# Mutating a minibinder against a putative bacterial restriction endonuclease domain

A lysine on one of the target's helices stands out at this site: a long, charged side chain among leucines, met by the binder through both backbone and side chains. The target is a bacterial putative restriction endonuclease domain-containing protein, possibly just one domain of it. The binder has 66 residues and faces it with strands and loops.

Target sequence: MIALTEHPQMTPEEYLEFEKTSDIKHEYIDGEIYSMAGTGGFHNIISGNLYILLRGKLGNSGCRTYFADMKVRLNEGRKFFYPDLLVTCDERDQPTNTYTDFPKVIVEVLSPSTASFDRGAKFGFYRSIPSLQEYILINSDTYLVECFRRQKEDMWLFQTYSGLEAIVG

Starting binder: SNSDFSLEAFFLKGFAMILFKDADGNDVLLLFDKDGDVVAQIIKDPDGKVTVEVEDEEEFEKFLNN

Structure prediction before any mutation:
């Protein structure tokens, strides 16, 4: 059957089952899946090194770090994304789950092909997650890091120079 | 258990720096070079004692001198 709704919407449950056996990752937005093949992310040196170090140092702190293969679920299952790195400190996000609901920190390492989307639309979606406090964009090609920190509901502060003073102090 | 975890990130003169508090309450600064390789880890314990674990001495010296 080829004409039923032309492209039947995939439910969140159908997406999750499909994703279990797929040999490439897909992001999910409102019934549609989007292949991540060719978009990069697997071989991100800084995210991988950060993951290893964070995981080792956070131990049993109540926070868990995930690299590349953990989804974030938004809007009660209407969207699923794979951030390069995420940290969740909520006990409801179990390590046996294939997605998290309550990320606290998301890190995206930019590529030329994804920079506009990651800075724009994707951040817009992530901002809807009440638990999210920090969104960090790393561009090693331009030596730029953008750190957005939530102050309240929809107010976000861009932090730069003061971070070094806090470290020294 | 549920800590108020935060992670700060910034670039300075070609080095990426990541700051967070570890499970033992230490302040940890991770230093990465432009290729994403670890240069050093700077750890400040709750008593204020600082230790430095250097993985790349040459790059760390560049960081200190700039």
């Amino acid at each position: 059957m080829i004409a039923l709704t032309e492209h039947p919407q995939m439910t969140p449950e159908e997406y999750l089952e499909f994703e279990k056996t797929s040999d490439i990752k897909h992001e999910y937005i409102d019934g549609e899946i989007y292949s991540m093949a060719g978009t990069g992310g697997f071989h991100n040196i800084i995210s991988g090194n950060l993951y290893i170090l964070l995981r080792g140092k956070l131990g049993n702190s109540g926070c868990r770090t995930y690299f590349a293969d953990m989804k974030v679920r938004l809007n009660e299952g209407r969207k699923f994304f794979y951030p390069d790195l995420l940290v969740t400190c909520d006990e409801r996000d179990q390590p046996t789950n294939t997605y998290t609901d309550f990320p606290k920190v998301i890190v995206e390492v930019l590529s030329p092909s994804t920079a506009s989307f990651d800075r724009g639309a994707k951040f817009g979606f992530y901002r809807s997650i009440p638990s999210l406090q920090e969104y960090i964009l790393i561009n090693s090609d331009t030596y730029l890091v953008e750190c957005f920190r939530r102050q309240k509901e929809d107010m976000w502060l861009f932090q730069t120079y003061s971070g070094l003073e806090a470290i020294v102090g | 258990s549920n800590s108020d975890f935060s992670l700060e990130a910034f670039f300075l003169k070609g080095f990426a720096m990541i700051l967070f508090k570890d499970a033992d309450g230490n302040d940890v600064l991770l230093l990465f070079d432009k290729d994403g390789d670890v240069v050093a880890q700077i750890i400040k314990d709750p008593d204020g004692k600082v230790t430095v674990e250097v993985e790349d001495e040459e790059e760390f010296e560049k960081f200190l001198n700039n």

All structures and binding outcomes here are predictions from modeled interfaces, not measurements. Each variant adds one mutation to the incumbent, the best design so far, and is compared with it.

## 1. S6R

S6R leaves computed binding about where it was. The binder's Ser6 lies in the loop before the first strand and only grazes the target's Glu134 and Arg149. Arginine could in principle pair with the glutamate, but here it makes just a glancing contact. The starting design remains the incumbent.

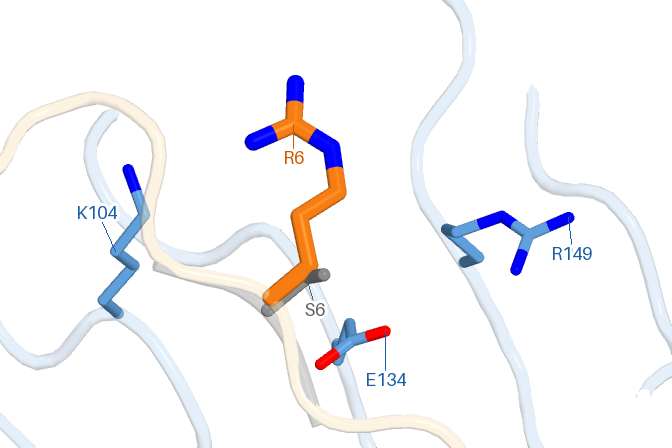
S6R beside target residues Lys104, Glu134 and Arg149, with the old side chain gray, the new one orange and the target's residues blue. Each close-up shows one of several predicted models, with close polar atoms joined by dashes; a bond that most other predictions lack is treated as absent in the text.

## 2. F10M

With F10M, computed binding goes down. Phe10, on the binder's first strand, rests against the target's Gly163 and Leu164, whereas the methionine variant cannot be placed reliably. Methionine is also hydrophobic, so the loss may reflect shape: a flexible chain lacks the broad, rigid face of a ring. Phe10 stays.

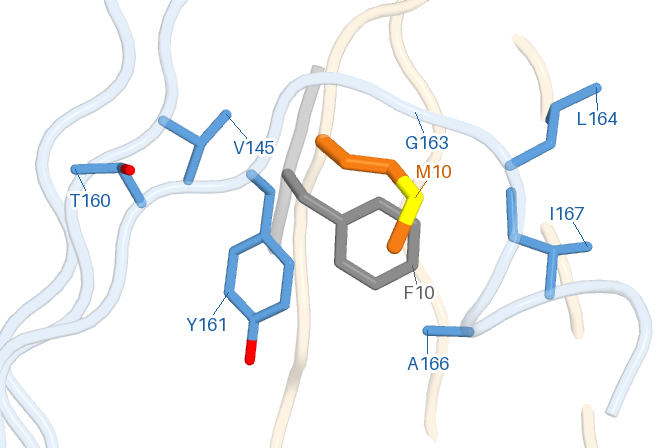
F10M with target residues including Tyr161, Gly163 and Leu164.

## 3. F11L

F11L comes out behind in the prediction. The binder's Phe11, also on the first strand, lies against the target's Ser140, Tyr143, Leu144 and Val145. The variant has no dependable pose, but the smaller leucine plausibly covers less of this patch. The mutation is dropped.

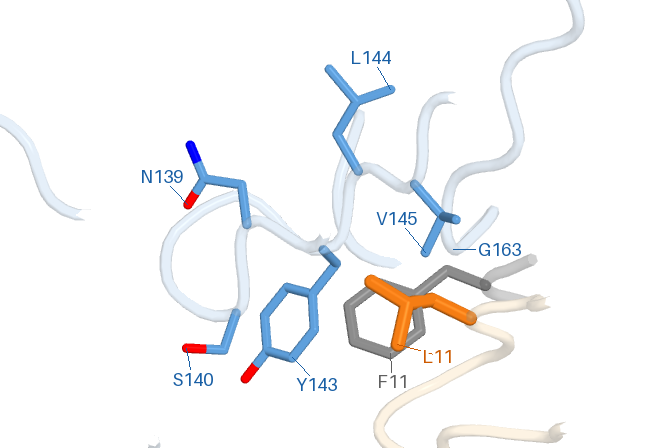
F11L among the target's Ser140, Tyr143, Leu144 and Val145.

## 4. V28E

Computed binding goes down with V28E. On the binder's third strand, Val28 leans on the target's Lys57. A glutamate might seem a natural partner for lysine, yet the modeled complex is too uncertain to show any pairing. One possibility is that a charge is costly to shield from water here. Valine is retained.

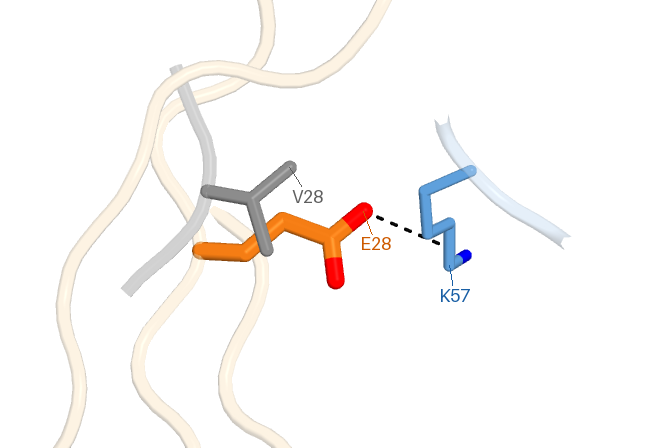
V28E next to the target's Lys57.

## 5. F10L

The prediction puts F10L behind the incumbent. No trustworthy pose shows whether leucine can replace the binder's ring against the target's Gly163 and Leu164. Since methionine also falls short, hydrophobicity alone seems insufficient at position 10, and the size or flatness of phenylalanine probably matters. The starting design stands.

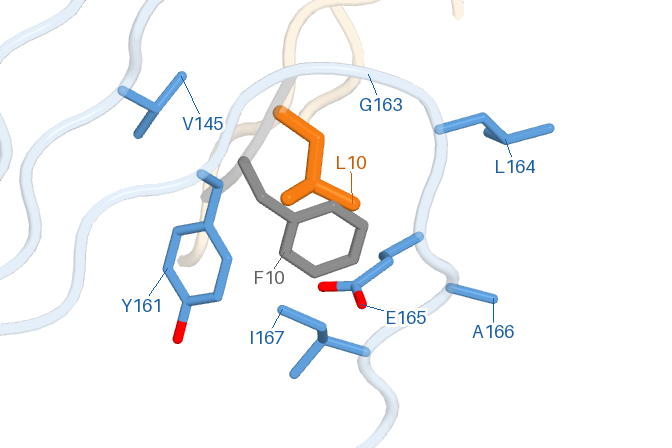
F10L near the target's Tyr161, Gly163, Leu164 and Ile167.

## 6. A16V

A16V sends computed binding up sharply. Ala16, on the binder's second strand, scarcely reaches the target's Ile46, while valine packs against both Ile46 and Ile138. Its extra methyl groups probably fill space between these isoleucines, one on a helix and one on a strand, burying nonpolar surface that alanine leaves uncovered. This variant becomes the incumbent.

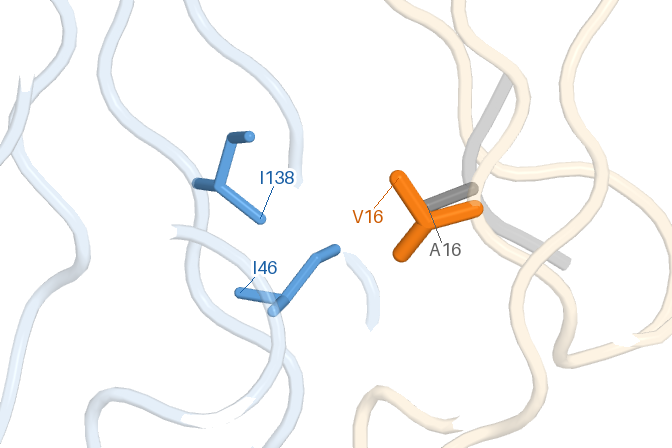
A16V with the target's Ile46 and Ile138.

## 7. L7K

L7K comes out far behind in the prediction. The binder's Leu7 sits in a loop, with its side chain against the target's Leu54 and Ile136 and its backbone hydrogen-bonded to the target's Glu134. The lysine variant yields no reliable pose. A likely cause is the cost of putting a charge among nonpolar side chains, so Leu7 is kept.

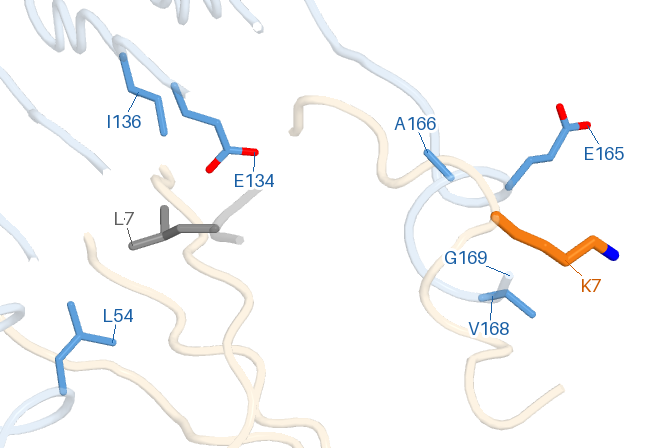
L7K laid onto the earlier design's pose, near the target's Leu54, Glu134 and Ile136.

## 8. I18F

Computed binding goes up with I18F. On the binder's second strand, Ile18 contacts the target's Leu50. Phenylalanine keeps that contact and extends to Ile46 and Ile138, apparently covering the hydrophobic patch more fully. A backbone hydrogen bond also appears between the binder's Asn2 and the target's Ser61, though its contribution is unclear. The incumbent now carries A16V/I18F.

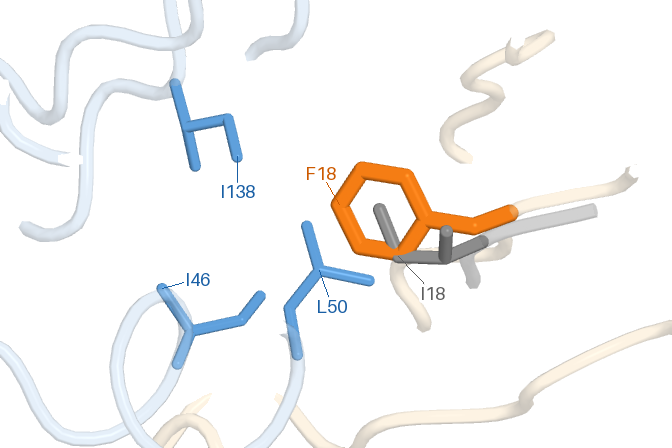
I18F with the target's Ile46, Leu50 and Ile138.

## 9. F11N

F11N finishes about level in the prediction. In this incumbent, the binder's Phe11 lies against the target's Tyr143, Val145 and Tyr161. Asparagine keeps only Tyr143 but adds a hydrogen bond to its backbone. Elsewhere, the binder's Leu12 gains contact with the target's Gly163, and its Val16 with the target's Ile138 and Tyr143, while its Asn2 loses the backbone bond. These changes may roughly cancel, and Phe11 stays.

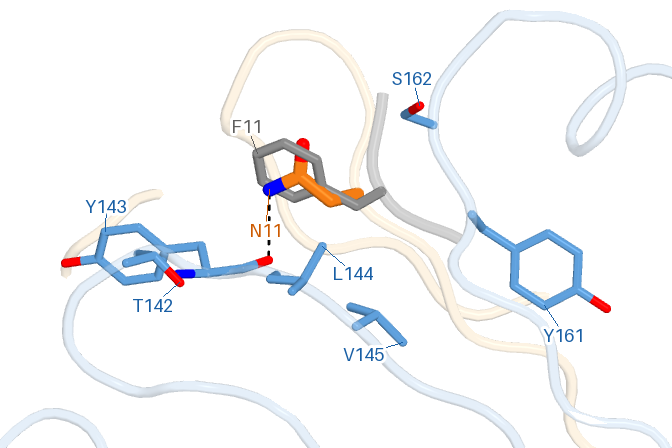
F11N beside the target's Tyr143, Val145 and Tyr161.

## 10. S6R

On the A16V/I18F background, S6R again makes little difference to computed binding. Where the binder's serine brushes the target's Glu134, arginine now forms a salt bridge, and the binder's Phe5 gains contact with the target's Lys104. However, the new arginine also lies against the target's Arg149, and repulsion between the two may offset the gains. The mutation is not carried forward.

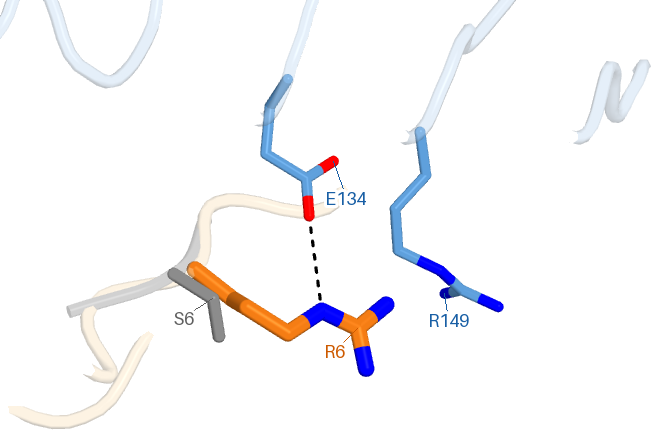
S6R with the target's Glu134 and Arg149.

## 11. K34Y

Computed binding holds steady with K34Y. The binder's Lys34, in a loop, skims the target's Ser140 and Tyr143, and tyrosine is similarly marginal against Asp141 and Tyr143. The binder's Val16 picks up the target's Tyr143, while the bond from the binder's Asn2 is lost. The ring seems to bury too little surface to matter, and the incumbent is unchanged.

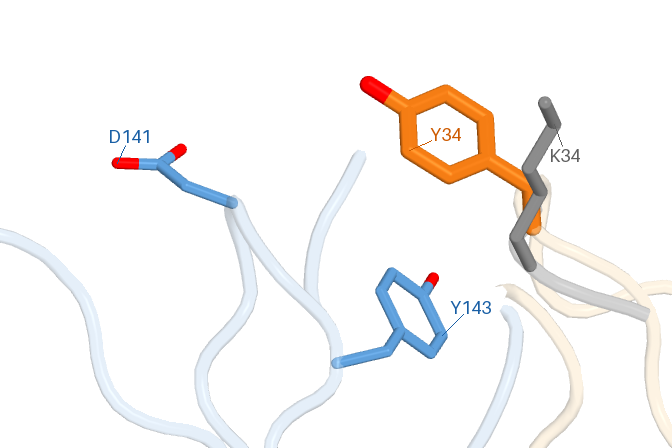
K34Y near the target's Asp141 and Tyr143.

## 12. F11L

Added to A16V/I18F, F11L once more comes out behind in the prediction. This time there is a pose to read: the binder's phenylalanine spans the target's Tyr143, Val145 and Tyr161, but leucine holds only Tyr143. Unlike asparagine, its side chain offers no hydrogen bond in exchange, which may help explain the difference. Phe11 is retained.

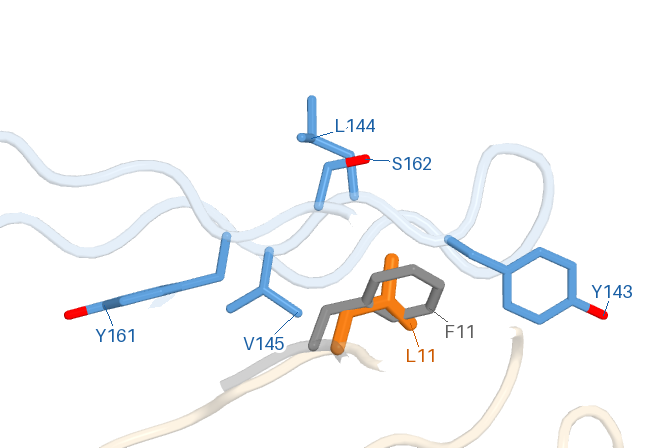
F11L alongside the target's Tyr143, Val145 and Tyr161.

## 13. V16L

V16L comes out far ahead in the prediction. In the incumbent, the binder's Val16 packs only against the target's Ile46, and the longer leucine reaches Ile138 as well. The binder's Phe11 also gains the target's Ile138, Asn139 and Ser140.

Some contacts go: the binder's Asn2, Leu7 and Ala9 lose the target's Ser61, Leu54 and Ile136, respectively. Better filling of the space by the two isoleucines appears to outweigh these losses, consistent with the progression from alanine to valine to leucine. Leu16 joins Phe18 in the new incumbent.

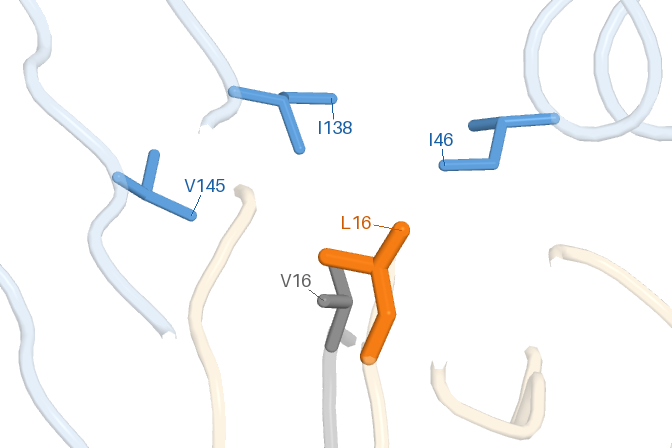
V16L with the target's Ile46, Ile138 and Val145.

## 14. D37L

D37L has no clear effect on computed binding. The binder's Asp37 lies in a loop at the fringe of the target's Ile45 and Asn49, and leucine engages them no more closely. A hydrophobic side chain presumably earns little unless it is buried. Asp37 stays.

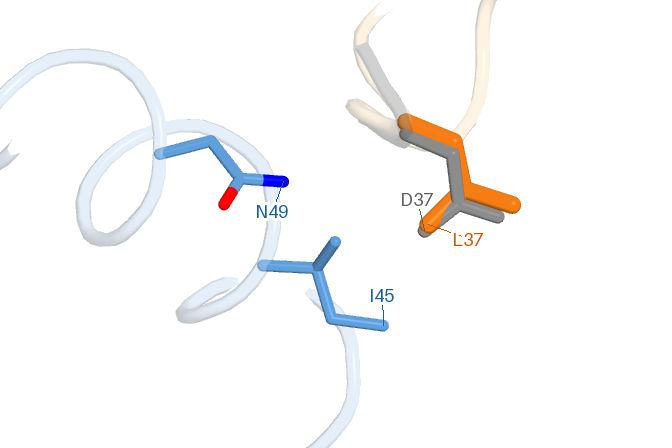
D37L near the target's Ile45 and Asn49.

## 15. V28A

The prediction places V28A about even with the incumbent. Shortening the binder's Val28 leaves only a faint contact with the target's Lys57, so that packing seems to contribute little. This suggests that the earlier loss with V28E owes more to introducing glutamate than to removing valine. The incumbent keeps Val28.

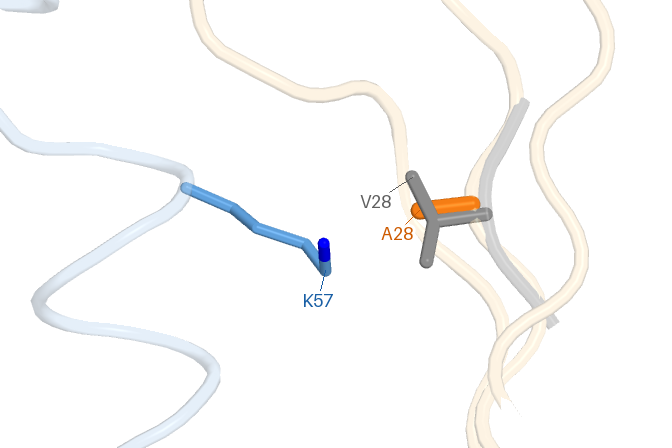
V28A beside the target's Lys57.

## 16. Q41E

With Q41E, computed binding is essentially unchanged. Gln41, on the binder's fourth strand, hydrogen-bonds to the target's Lys57, and glutamate turns this into a salt bridge. The added attraction may be balanced by the cost of drawing a charged group away from water. The mutation is not adopted.

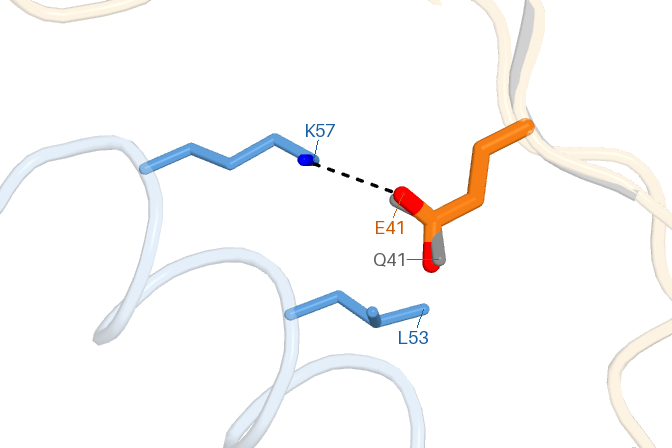
Q41E with the target's Leu53 and Lys57.

## 17. F11R

F11R takes computed binding down. The binder's Phe11 now nestles among the target's Ile138, Asn139, Ser140, Tyr143, Leu144 and Val145. Arginine keeps Tyr143 and Val145, adds Ser162 and hydrogen-bonds to the Tyr143 backbone. The binder's Leu7 and Ala9 also regain the target's Leu54 and Ile136.

Asparagine breaks even with a similar bond, but on an earlier incumbent. Here the ring may have more packing to lose, or the charge may suit the patch poorly. Phe11 remains.

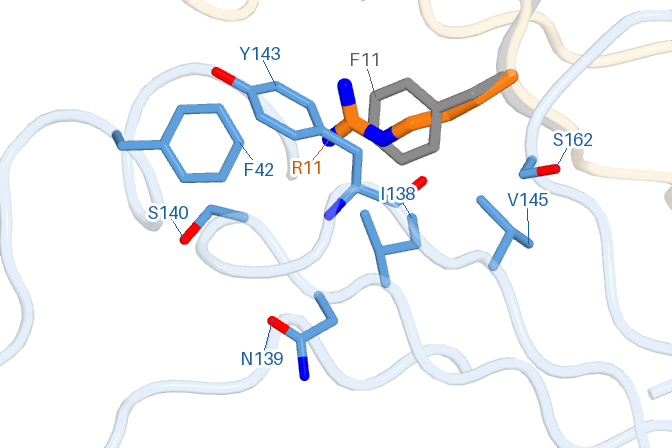
F11R among the target's Ile138, Ser140, Tyr143, Val145 and Ser162.

## 18. A9V

A9V comes out neither ahead nor behind in the prediction. Ala9, on the binder's first strand, only grazes the target's Ile136, Val145 and Tyr161, whereas valine packs against Ile136, Ile138 and Val145. The contacts do not explain why this extra packing brings no gain. Ala9 is kept.

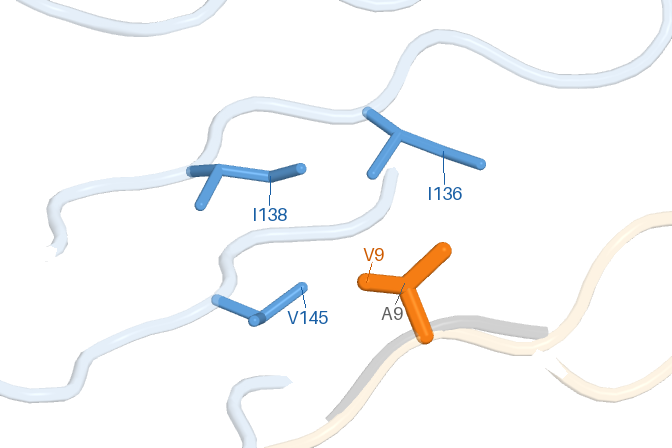
A9V with the target's Ile136, Ile138 and Val145.

## 19. L7H

Computed binding goes down steeply with L7H. The binder's Leu7 now rests on the target's Val105 and Ile136 and still has its backbone bond to Glu134. The histidine variant cannot be positioned with confidence. Together with L7K, this suggests that the spot tolerates polar side chains poorly, whether or not they carry a full charge. Leu7 stays.

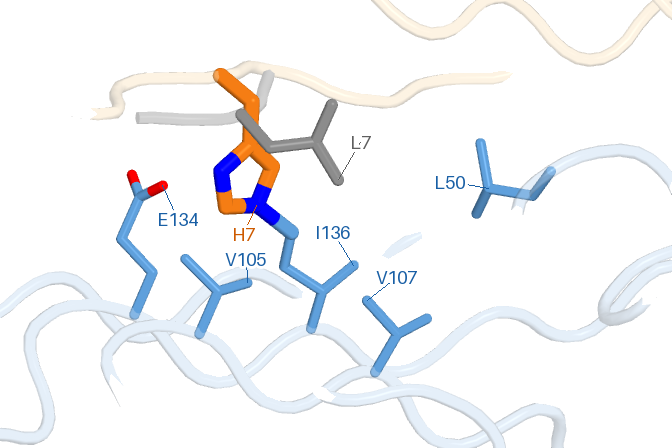
L7H near the target's Val105, Glu134 and Ile136.

## The final design

The best design is variant 13, which differs from the start by A16L/I18F. It comes out far ahead of the start in the prediction, and its interface is modeled with confidence.

Final binder: SNSDFSLEAFFLKGFLMFLFKDADGNDVLLLFDKDGDVVAQIIKDPDGKVTVEVEDEEEFEKFLNN

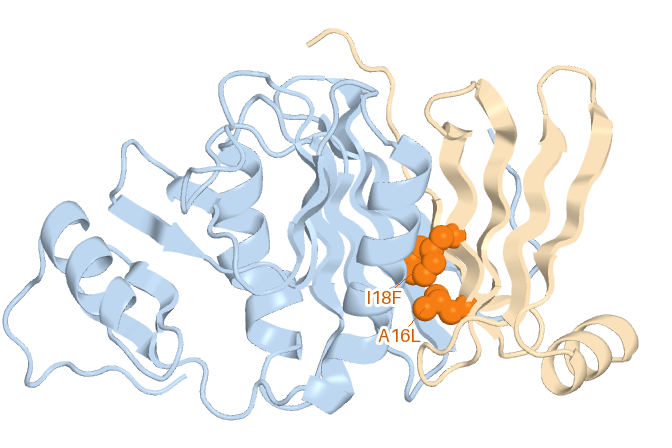
The whole final complex, with the target pale blue, the binder pale orange and the A16L/I18F side chains as orange spheres.

## What this target wants from a binder

Above all, the predictions favor sizable hydrophobic side chains on the binder's second strand, facing the target's Ile46, Leu50 and Ile138. At binder position 16, leucine is preferred to valine and valine to alanine. At position 18, phenylalanine is preferred to isoleucine.

They also favor keeping the binder's Leu7 against the nonpolar surface around the target's Ile136, and phenylalanines at binder positions 10 and 11. Position 10 is tested only in the starting design, and asparagine is tolerated at 11 in one background. The binder's Phe5, Phe20, Leu30 and Phe32 cover the target's helical leucines, and its Ala23 bonds to the backbone of the target's Lys57, though no variant tests these residues.

The substitutions to avoid in the binder are lysine or histidine at 7, methionine or leucine at 10, leucine or arginine at 11, and glutamate at 28. New salt bridges from positions 6 and 41 leave computed binding level, as do more hydrophobic residues at 9, 34 and 37. In this series, added bulk pays off in the prediction only where it spans the target's Ile46 and Ile138.